Designing a minibinder against a bromodomain-containing protein

The target is a bromodomain-containing protein from Euteleostomi.

Target sequence: MPTLEALYRQDPESLPFRQPVDPMLLGIPDYFDIVKKPMDLSTIKRKLDTGQYQEPWQYVEDIWVMFNNAWIYNRKTSRVYKYCSKLAEVFELEIDPVMVSLGYCCGRKVRLKGREGGEMEGC

Starting binder sequence: SLSLEEEARLFMEASPEVLEEAGRLALERLGREVRSVDEVVDYIRRMSRDPRVPDHLRRQLRWQLRFAWADGDHRRAAEAIVDFMERAERHRQ

Folding the sequences together gives this model.
């Protein structure tokens, strides 16, 4: 998946995200009190490799779970928070062309089955 | 490209259930009345321009609305809007 590779290429920004957070190892015992659905790049890669995403947006959702976890747990001034924001910037730049190629179109109408009168754009 | 508030307006206009559910959740969770699409759109616009509100809250709302739209899930859209309201106000304190 090109967008996942683009995130992995970010050095040092992707380094905190390449493996699941281990709260005991990192000395952050409150992590699971705040983060209810842990997510990281290695888990996303495994899910891709094992066919666990039925639709492209499910992959995009997991990426945003990973980002949101980092933003809600870490302080705005921390390295992890800032690295997360950089990864999100990279991801948004890379994902728009991919979504267009899959039939999602930024600035264009996307009509869902069973929903009439909507002109929601998928950007 | 559409602004976040324009994406939210299109969804709420296409699915009146979103405003209804968002109104119920906002009252229940936040003690706030939300009566119209215009009120929600104005709120999103104002918070998107407030420097105390982190950019990632806007980004999260936009993507949650897109996920909800893809599934036709009006409750998810309503929850995303109310979550945005709650988090944006917490940062403005």
């Amino acid at each position: 998946m090109p967008t996942l590779e683009a995130l992995y290429r970010q050095d040092p920004e992707s380094l905190p995200f390449r493996q699941p957070v281990d709260p005991m190892l990192l000395g952050i015992p409150d992590y699971f009190d705040i983060v209810k659905k842990p997510m990281d790049l290695s888990t996303i890669k495994r899910k891709l490799d094992t066919g666990q995403y039925q639709e492209p947006w499910q992959y995009v959702e997991d990426i945003w779970v990973m980002f949101n976890n980092a933003w809600i747990y870490n302080r705005k001034t921390s390295r992890v928070y800032k690295y997360c924001s950089k990864l999100a910037e990279v991801f948004e730049l890379e994902i728009d062309p991919v979504m267009v190629s899959l039939g999602y179109c930024c600035g264009r109408k996307v009509r869902l089955k069973g929903r009439e009168g909507g002109e929601m754009e998928g950007c | 490209s559409l602004s976040l508030e324009e994406e939210a307006r299109l969804f709420m206009e296409a699915s009146p259930e979103v405003l209804e559910e968002a109104g119920r959740l906002a009252l229940e969770r936040l003690g706030r009345e939300v009566r119209s699409v215009d009120e929600v759109v104005d709120y999103i616009r104002r918070m998107s321009r407030d420097p105390r509100v982190p950019d990632h809250l806007r980004r999260q709302l936009r993507w949650q609305l897109r996920f909800a739209w893809a599934d036709g899930d009006h409750r998810r859209a309503a929850e995303a809007i109310v979550d945005f309201m709650e988090r944006a106000e917490r940062h403005r304190q």

The structures and binding effects described here all come from computation, not from measurement.

1. The first round puts glutamate in place of Asp71, in helix 4 of a starting binder that has no reliably modelled position on the target. Does this variant retain less predicted affinity? No, it retains about the same, and the starting design stays. Glu71 keeps the negative charge and finds no lasting contact.

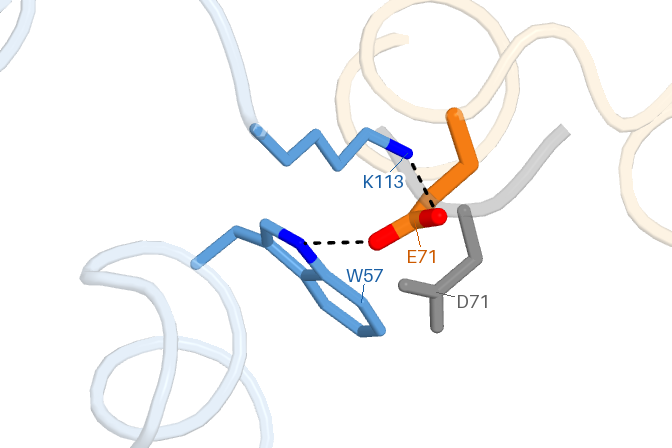
Glutamate (orange) in place of binder Asp71 (gray), with target Trp57 and Lys113 in blue. Dashes in these pictures mark polar contacts in a single prediction; some don't hold up in repeat predictions, and the text doesn't count them.

2. The binder takes valine in place of Phe11 in helix 1, valine in place of loop residue Gly72, and tyrosine in place of Arg76 in helix 5. Can this variant out-bind the starting design? No, it is predicted to fall short. Neither design can be placed reliably, so contacts cannot explain why.

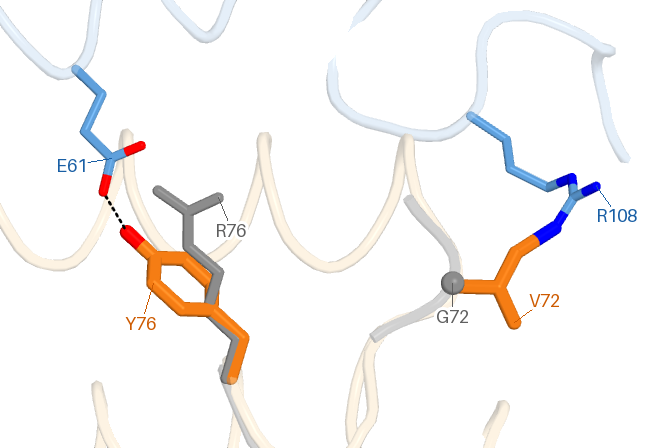
Tyrosine in place of Arg76 and valine in place of Gly72, with the old binder laid onto the new pose beside target Glu61 and Arg108.

3. This round puts methionine in place of Arg62 and isoleucine in place of Phe67, both in helix 4, and asparagine in place of Arg76. Is the starting binder improved? It appears not; predicted binding worsens. Its placement remains uncertain, leaving the cause open.

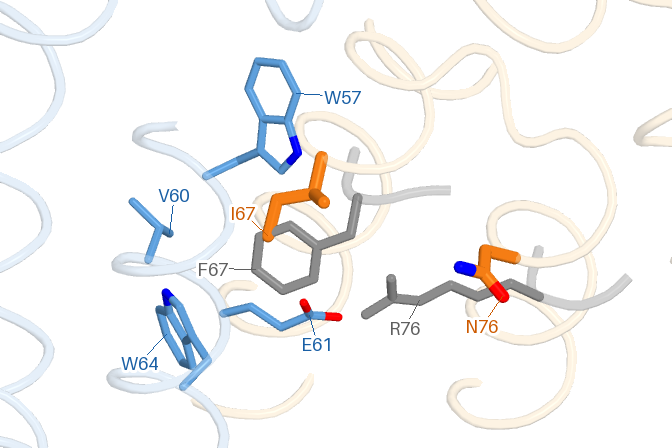
Isoleucine in place of Phe67 and asparagine in place of Arg76, with target Trp57, Val60, Glu61 and Trp64.

4. A single mutation puts leucine in place of Gln60 in helix 4 of the starting binder. Would you expect it to destabilise the complex? No, the complex is predicted to be stabilised, and this becomes the best design so far. The binder now has a defined position, with Leu60 against target Asn68. A nonpolar side chain may settle onto this target helix more readily than a polar amide.

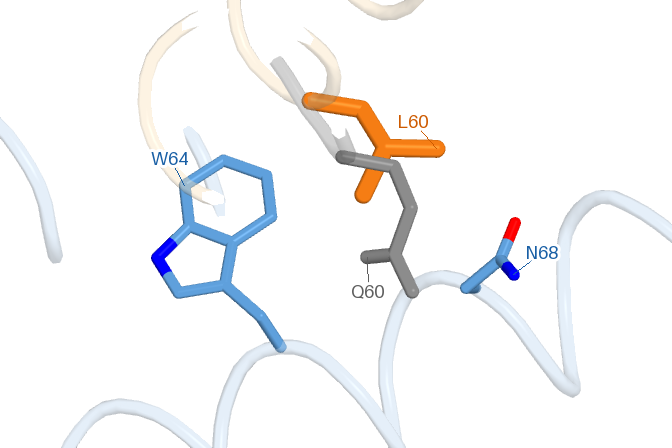
Leucine in place of Gln60, with target Trp64 and Asn68.

5. Helix 4 takes leucine in place of His56 and tyrosine in place of Phe67. His56 lies against target Trp71 and Tyr81, hydrogen-bonding to the latter, while Phe67 covers target Trp57, Val60, Glu61 and Trp64. Do these mutations improve complementarity? No, predicted binding worsens sharply, and the binder loses its defined position. Leucine cannot supply the hydrogen bond, and tyrosine's hydroxyl may be costly to bury; either could be responsible.

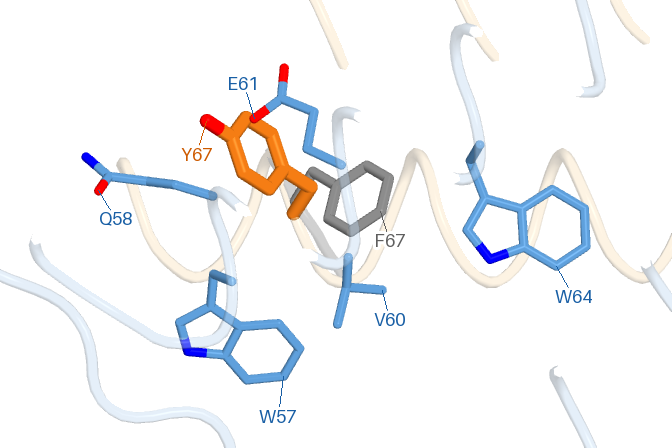
Tyrosine in place of Phe67, with the variant laid onto the earlier design's pose beside target Trp57, Val60, Glu61 and Trp64.

6. The binder takes asparagine in place of Ser15, a loop residue without a steady partner, and glutamine in place of Leu60, which rests on target Asn68. Does this variant retain less predicted affinity than the best design so far? Yes, it retains less. Asn15 finds no partner, Gln60 only grazes target Trp64 and Asn68, and binder Arg87 loses its hydrogen bond to that asparagine. Together with round 4, this points to the loss of leucine.

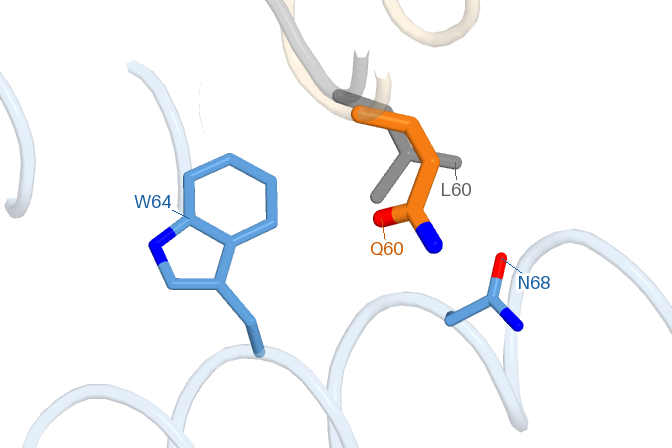
Glutamine in place of Leu60, with target Trp64 and Asn68.

7. Helix 4 receives valine in place of Leu65, aspartate in place of Arg66 and lysine in place of Ala70. Of these, only Ala70 has a steady contact at this stage, with target Trp57. Can this variant out-bind the best design so far? No, it is predicted to fall far short, with no dependable placement. A long, charged lysine may fit poorly beside the tryptophan, though the three effects cannot be separated.

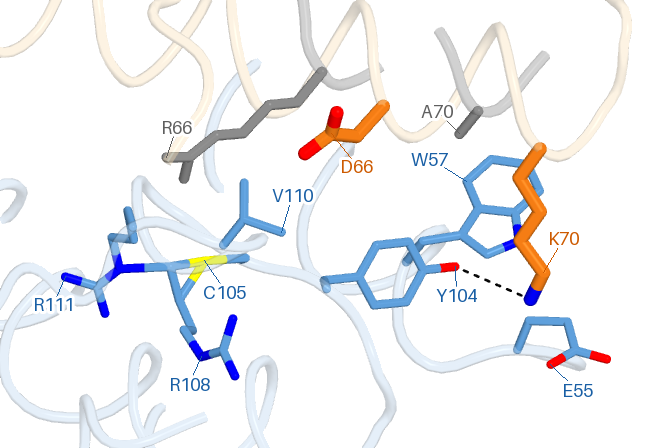
Lysine in place of Ala70 and aspartate in place of Arg66, with target residues including Glu55, Trp57, Tyr104 and Arg108.

8. The same helix takes aspartate in place of Gln64, isoleucine in place of Phe67 and glutamine in place of Asp71. Only Phe67 steadily touches the target, at Trp57, Val60, Glu61 and Trp64. Is the binder improved? It appears so; predicted binding strengthens, and all three mutations are carried forward. Ile67 meets target Trp57 and Glu61, Gln71 also reaches Trp57, and binder Leu60 gains target Trp71, while Asp64 has no steady partner. Removing a negative charge near target Glu61 may help, as may a smaller residue at binder position 67, but neither change is tested alone.

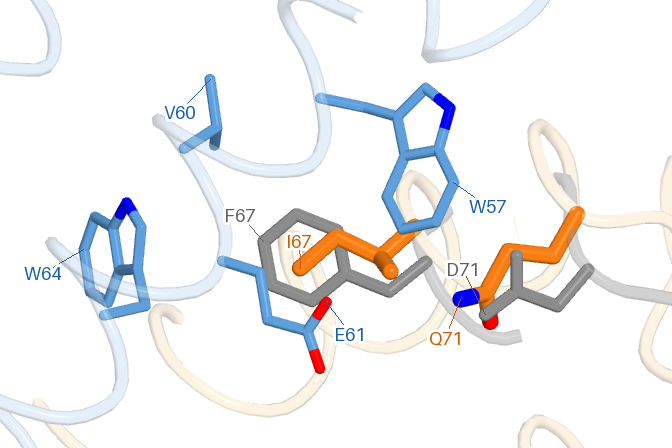
Isoleucine in place of Phe67 and glutamine in place of Asp71, with target Trp57, Val60, Glu61 and Trp64.

9. This round puts lysine in place of binder Arg66, which now forms a salt bridge with target Asp96 and lies against target Cys106 and Gly107. Would you expect this to destabilise the complex? Yes, the predicted loss is large. Lys66 keeps only the Gly107 contact. Positive charge alone seems insufficient: arginine's longer reach and broad guanidinium group probably let it span the target's helix and loop.

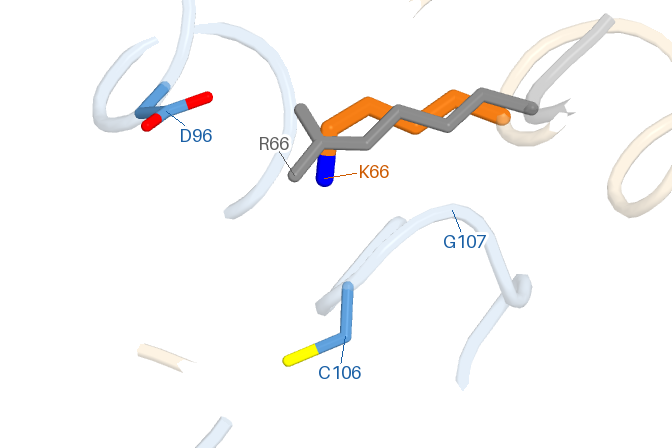
Lysine in place of Arg66, with target Asp96, Cys106 and Gly107.

10. The binder takes lysine in place of Leu2, lysine in place of Arg66 and glutamate in place of Gln71. Loop residue Leu2 brushes the target's Cys106 and C-terminal tail, Arg66 pairs with target Asp96, and Gln71 rests on target Trp57. Does complementarity improve? No, predicted binding is much worse. Lys2 meets target Glu121, Lys66 loses the salt bridge, and Glu71 keeps its contact but sits near target Glu61. Repulsion between these glutamates may add to the harm seen with Lys66 alone.

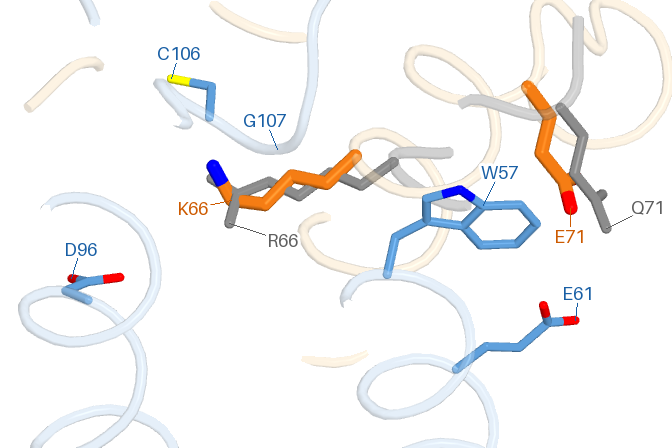
Lysine in place of Arg66 and glutamate in place of Gln71, with target Trp57, Glu61, Asp96, Cys106 and Gly107.

11. This round puts arginine in place of Leu60 and leucine in place of Trp69 in helix 4, and glutamate in place of Arg87 in helix 5. Leu60 touches target Trp64, Asn68 and Trp71, Trp69 lies on target Gly107 and Arg108, and Arg87 hydrogen-bonds to target Asn68. Does the variant retain less predicted affinity than the best design so far? Yes, it retains less. Arg60 keeps only Asn68, Leu69 and Glu87 have no steady partners, and binder Arg59 stops packing against target Glu92. The cost is plausibly shared among these losses.

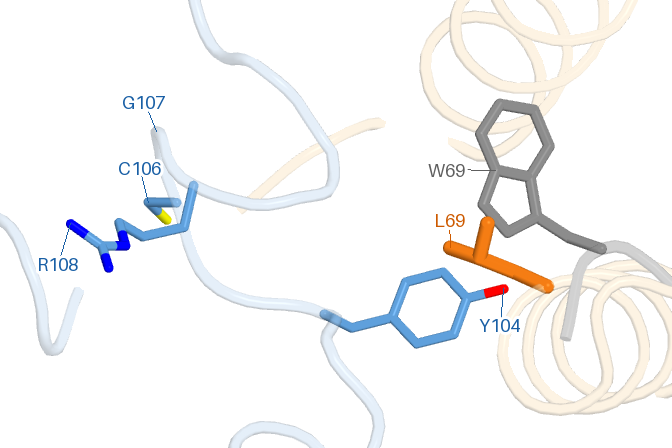
Leucine in place of Trp69, with target Tyr104, Cys106, Gly107 and Arg108.

12. Helix 4 takes isoleucine in place of Trp63, which nestles among target Val60, Trp64, Glu92 and Ile95 and hydrogen-bonds to Glu92. Can this variant out-bind the best design so far? No, it is predicted to fall far short, and its position becomes uncertain. Being hydrophobic is apparently not enough, since isoleucine lacks both the broad ring and the NH donor with which tryptophan joins these target helices.

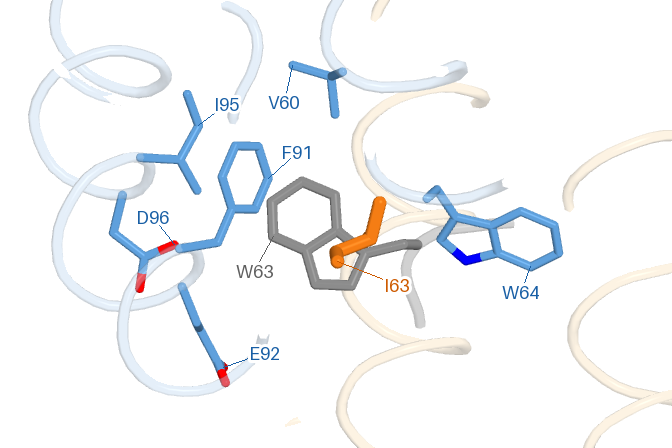
Isoleucine in place of Trp63, with target residues including Val60, Trp64, Glu92 and Ile95.

13. The binder takes glutamate in place of Leu10, which touches target Met120 from helix 1, and glutamate in place of His91, which has no steady contact from helix 5. Is the binder improved? It appears so; the predicted gain is large, and both mutations are kept. Glu91 forms a salt bridge with target Lys76, while Glu10 has no lasting partner. Binder Trp63 and Arg66 now reach target Trp57 as Gln71 leaves it, and binder Ala70 gains a backbone-to-backbone hydrogen bond with target Gly107. The new charge pair may help reseat the binder, though neither mutation can be credited alone.

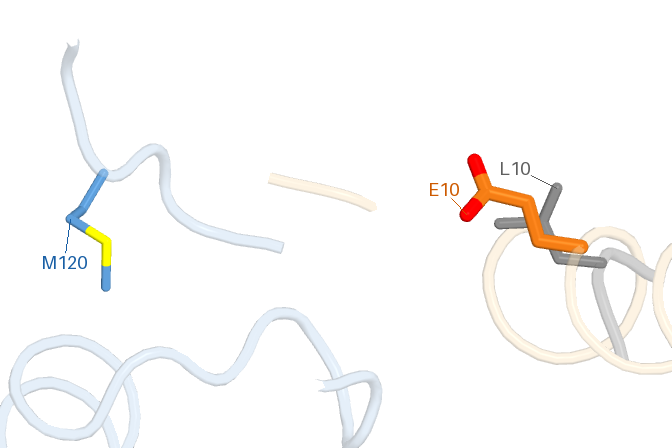
Glutamate in place of Leu10, with target Met120.

14. This round puts phenylalanine in place of His56 and glutamate in place of Leu60. His56 contacts target Trp71 and hydrogen-bonds to target Tyr81, while Leu60 sits against target Trp64, Asn68 and Trp71. Do these mutations improve complementarity? No, predicted binding worsens greatly, and no reliable placement remains. Phenylalanine cannot replace the hydrogen bond, and a carboxylate probably suits the aromatic patch poorly.

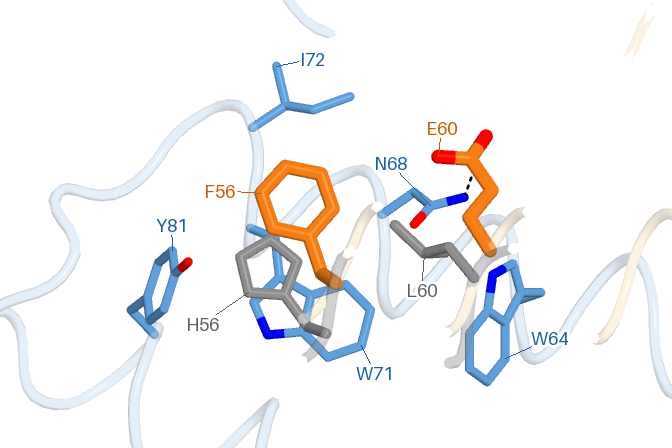
Phenylalanine in place of His56 and glutamate in place of Leu60, with target Trp64, Asn68, Trp71, Ile72 and Tyr81.

15. The binder takes lysine in place of Arg66, glycine in place of Ala70 and tyrosine in place of Arg76. The arginines form salt bridges with target Asp96 and Glu61 respectively, and Ala70 fits against target Trp57 and Gly107. Would you expect the complex to be destabilised? Yes, it is predicted to be far less stable, with no clear binding position. Lys66 is already costly alone; tyrosine removes a charge pair, and glycine may loosen the helix.

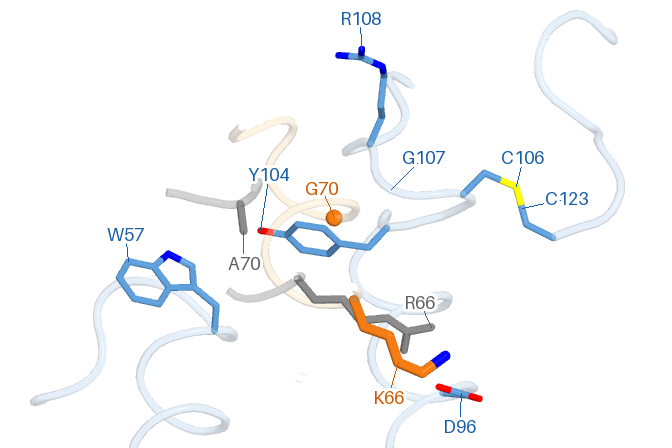
Lysine in place of Arg66 and glycine in place of Ala70, with target residues including Trp57, Asp96, Cys106 and Gly107.

16. This round puts alanine in place of Glu7, which touches target Cys106 from helix 1, and leucine in place of Trp69, which covers target Gly107 and Arg108. Does the variant retain less predicted affinity than the best design so far? Yes, much less. Ala7 has no steady contact, Leu69 keeps only Arg108, and binder Ala70 no longer packs against target Gly107. The smaller side chains probably leave this target loop poorly supported.

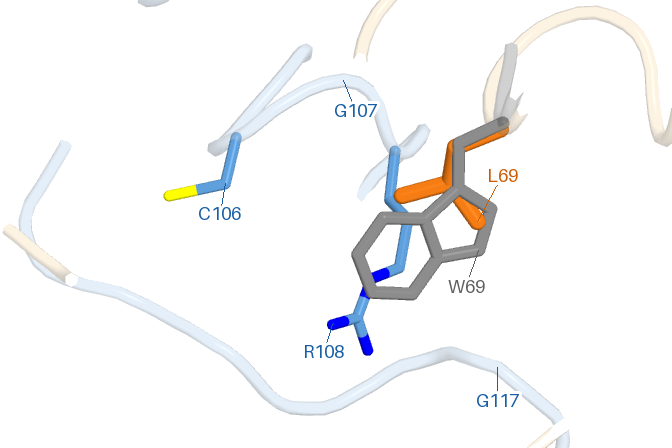
Leucine in place of Trp69, with target Cys106, Gly107, Arg108 and Gly117.

The best design overall comes from round 13 and is predicted to bind far better than the start, with a confidently modelled interface. Its new residues are Glu10, Leu60, Asp64, Ile67, Gln71 and Glu91.

Final binder sequence: SLSLEEEAREFMEASPEVLEEAGRLALERLGREVRSVDEVVDYIRRMSRDPRVPDHLRRLLRWDLRIAWAQGDHRRAAEAIVDFMERAERERQ

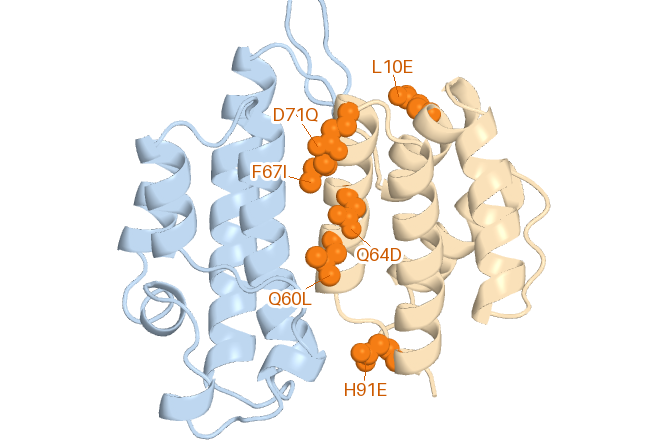
The final complex, with the target pale blue, the binder pale orange and side chains that differ from the start as orange spheres.

The predictions favor a binder whose helix 4 lays nonpolar side chains along the target's Trp57, Val60, Trp64 and Trp71. Single mutations give the clearest support to three binder residues: leucine at 60 for packing, tryptophan at 63 for bulk and a hydrogen bond to target Glu92, and arginine at 66 for a salt bridge to target Asp96.

Combined mutations suggest, less firmly, histidine at binder position 56 to bond with target Tyr81, a nonpolar residue at 67, and tryptophan at 69 and alanine at 70 against the target loop around Gly107. Around this core, the models pair binder Arg59, Arg76, Arg87 and Glu91 with target Glu92, Glu61, Asn68 and Lys76 respectively. The predictions argue against shrinking the binder's interface tryptophans or treating lysine as equivalent to Arg66, and more tentatively against a charge at position 60 or 70 or an acidic side chain near target Glu61.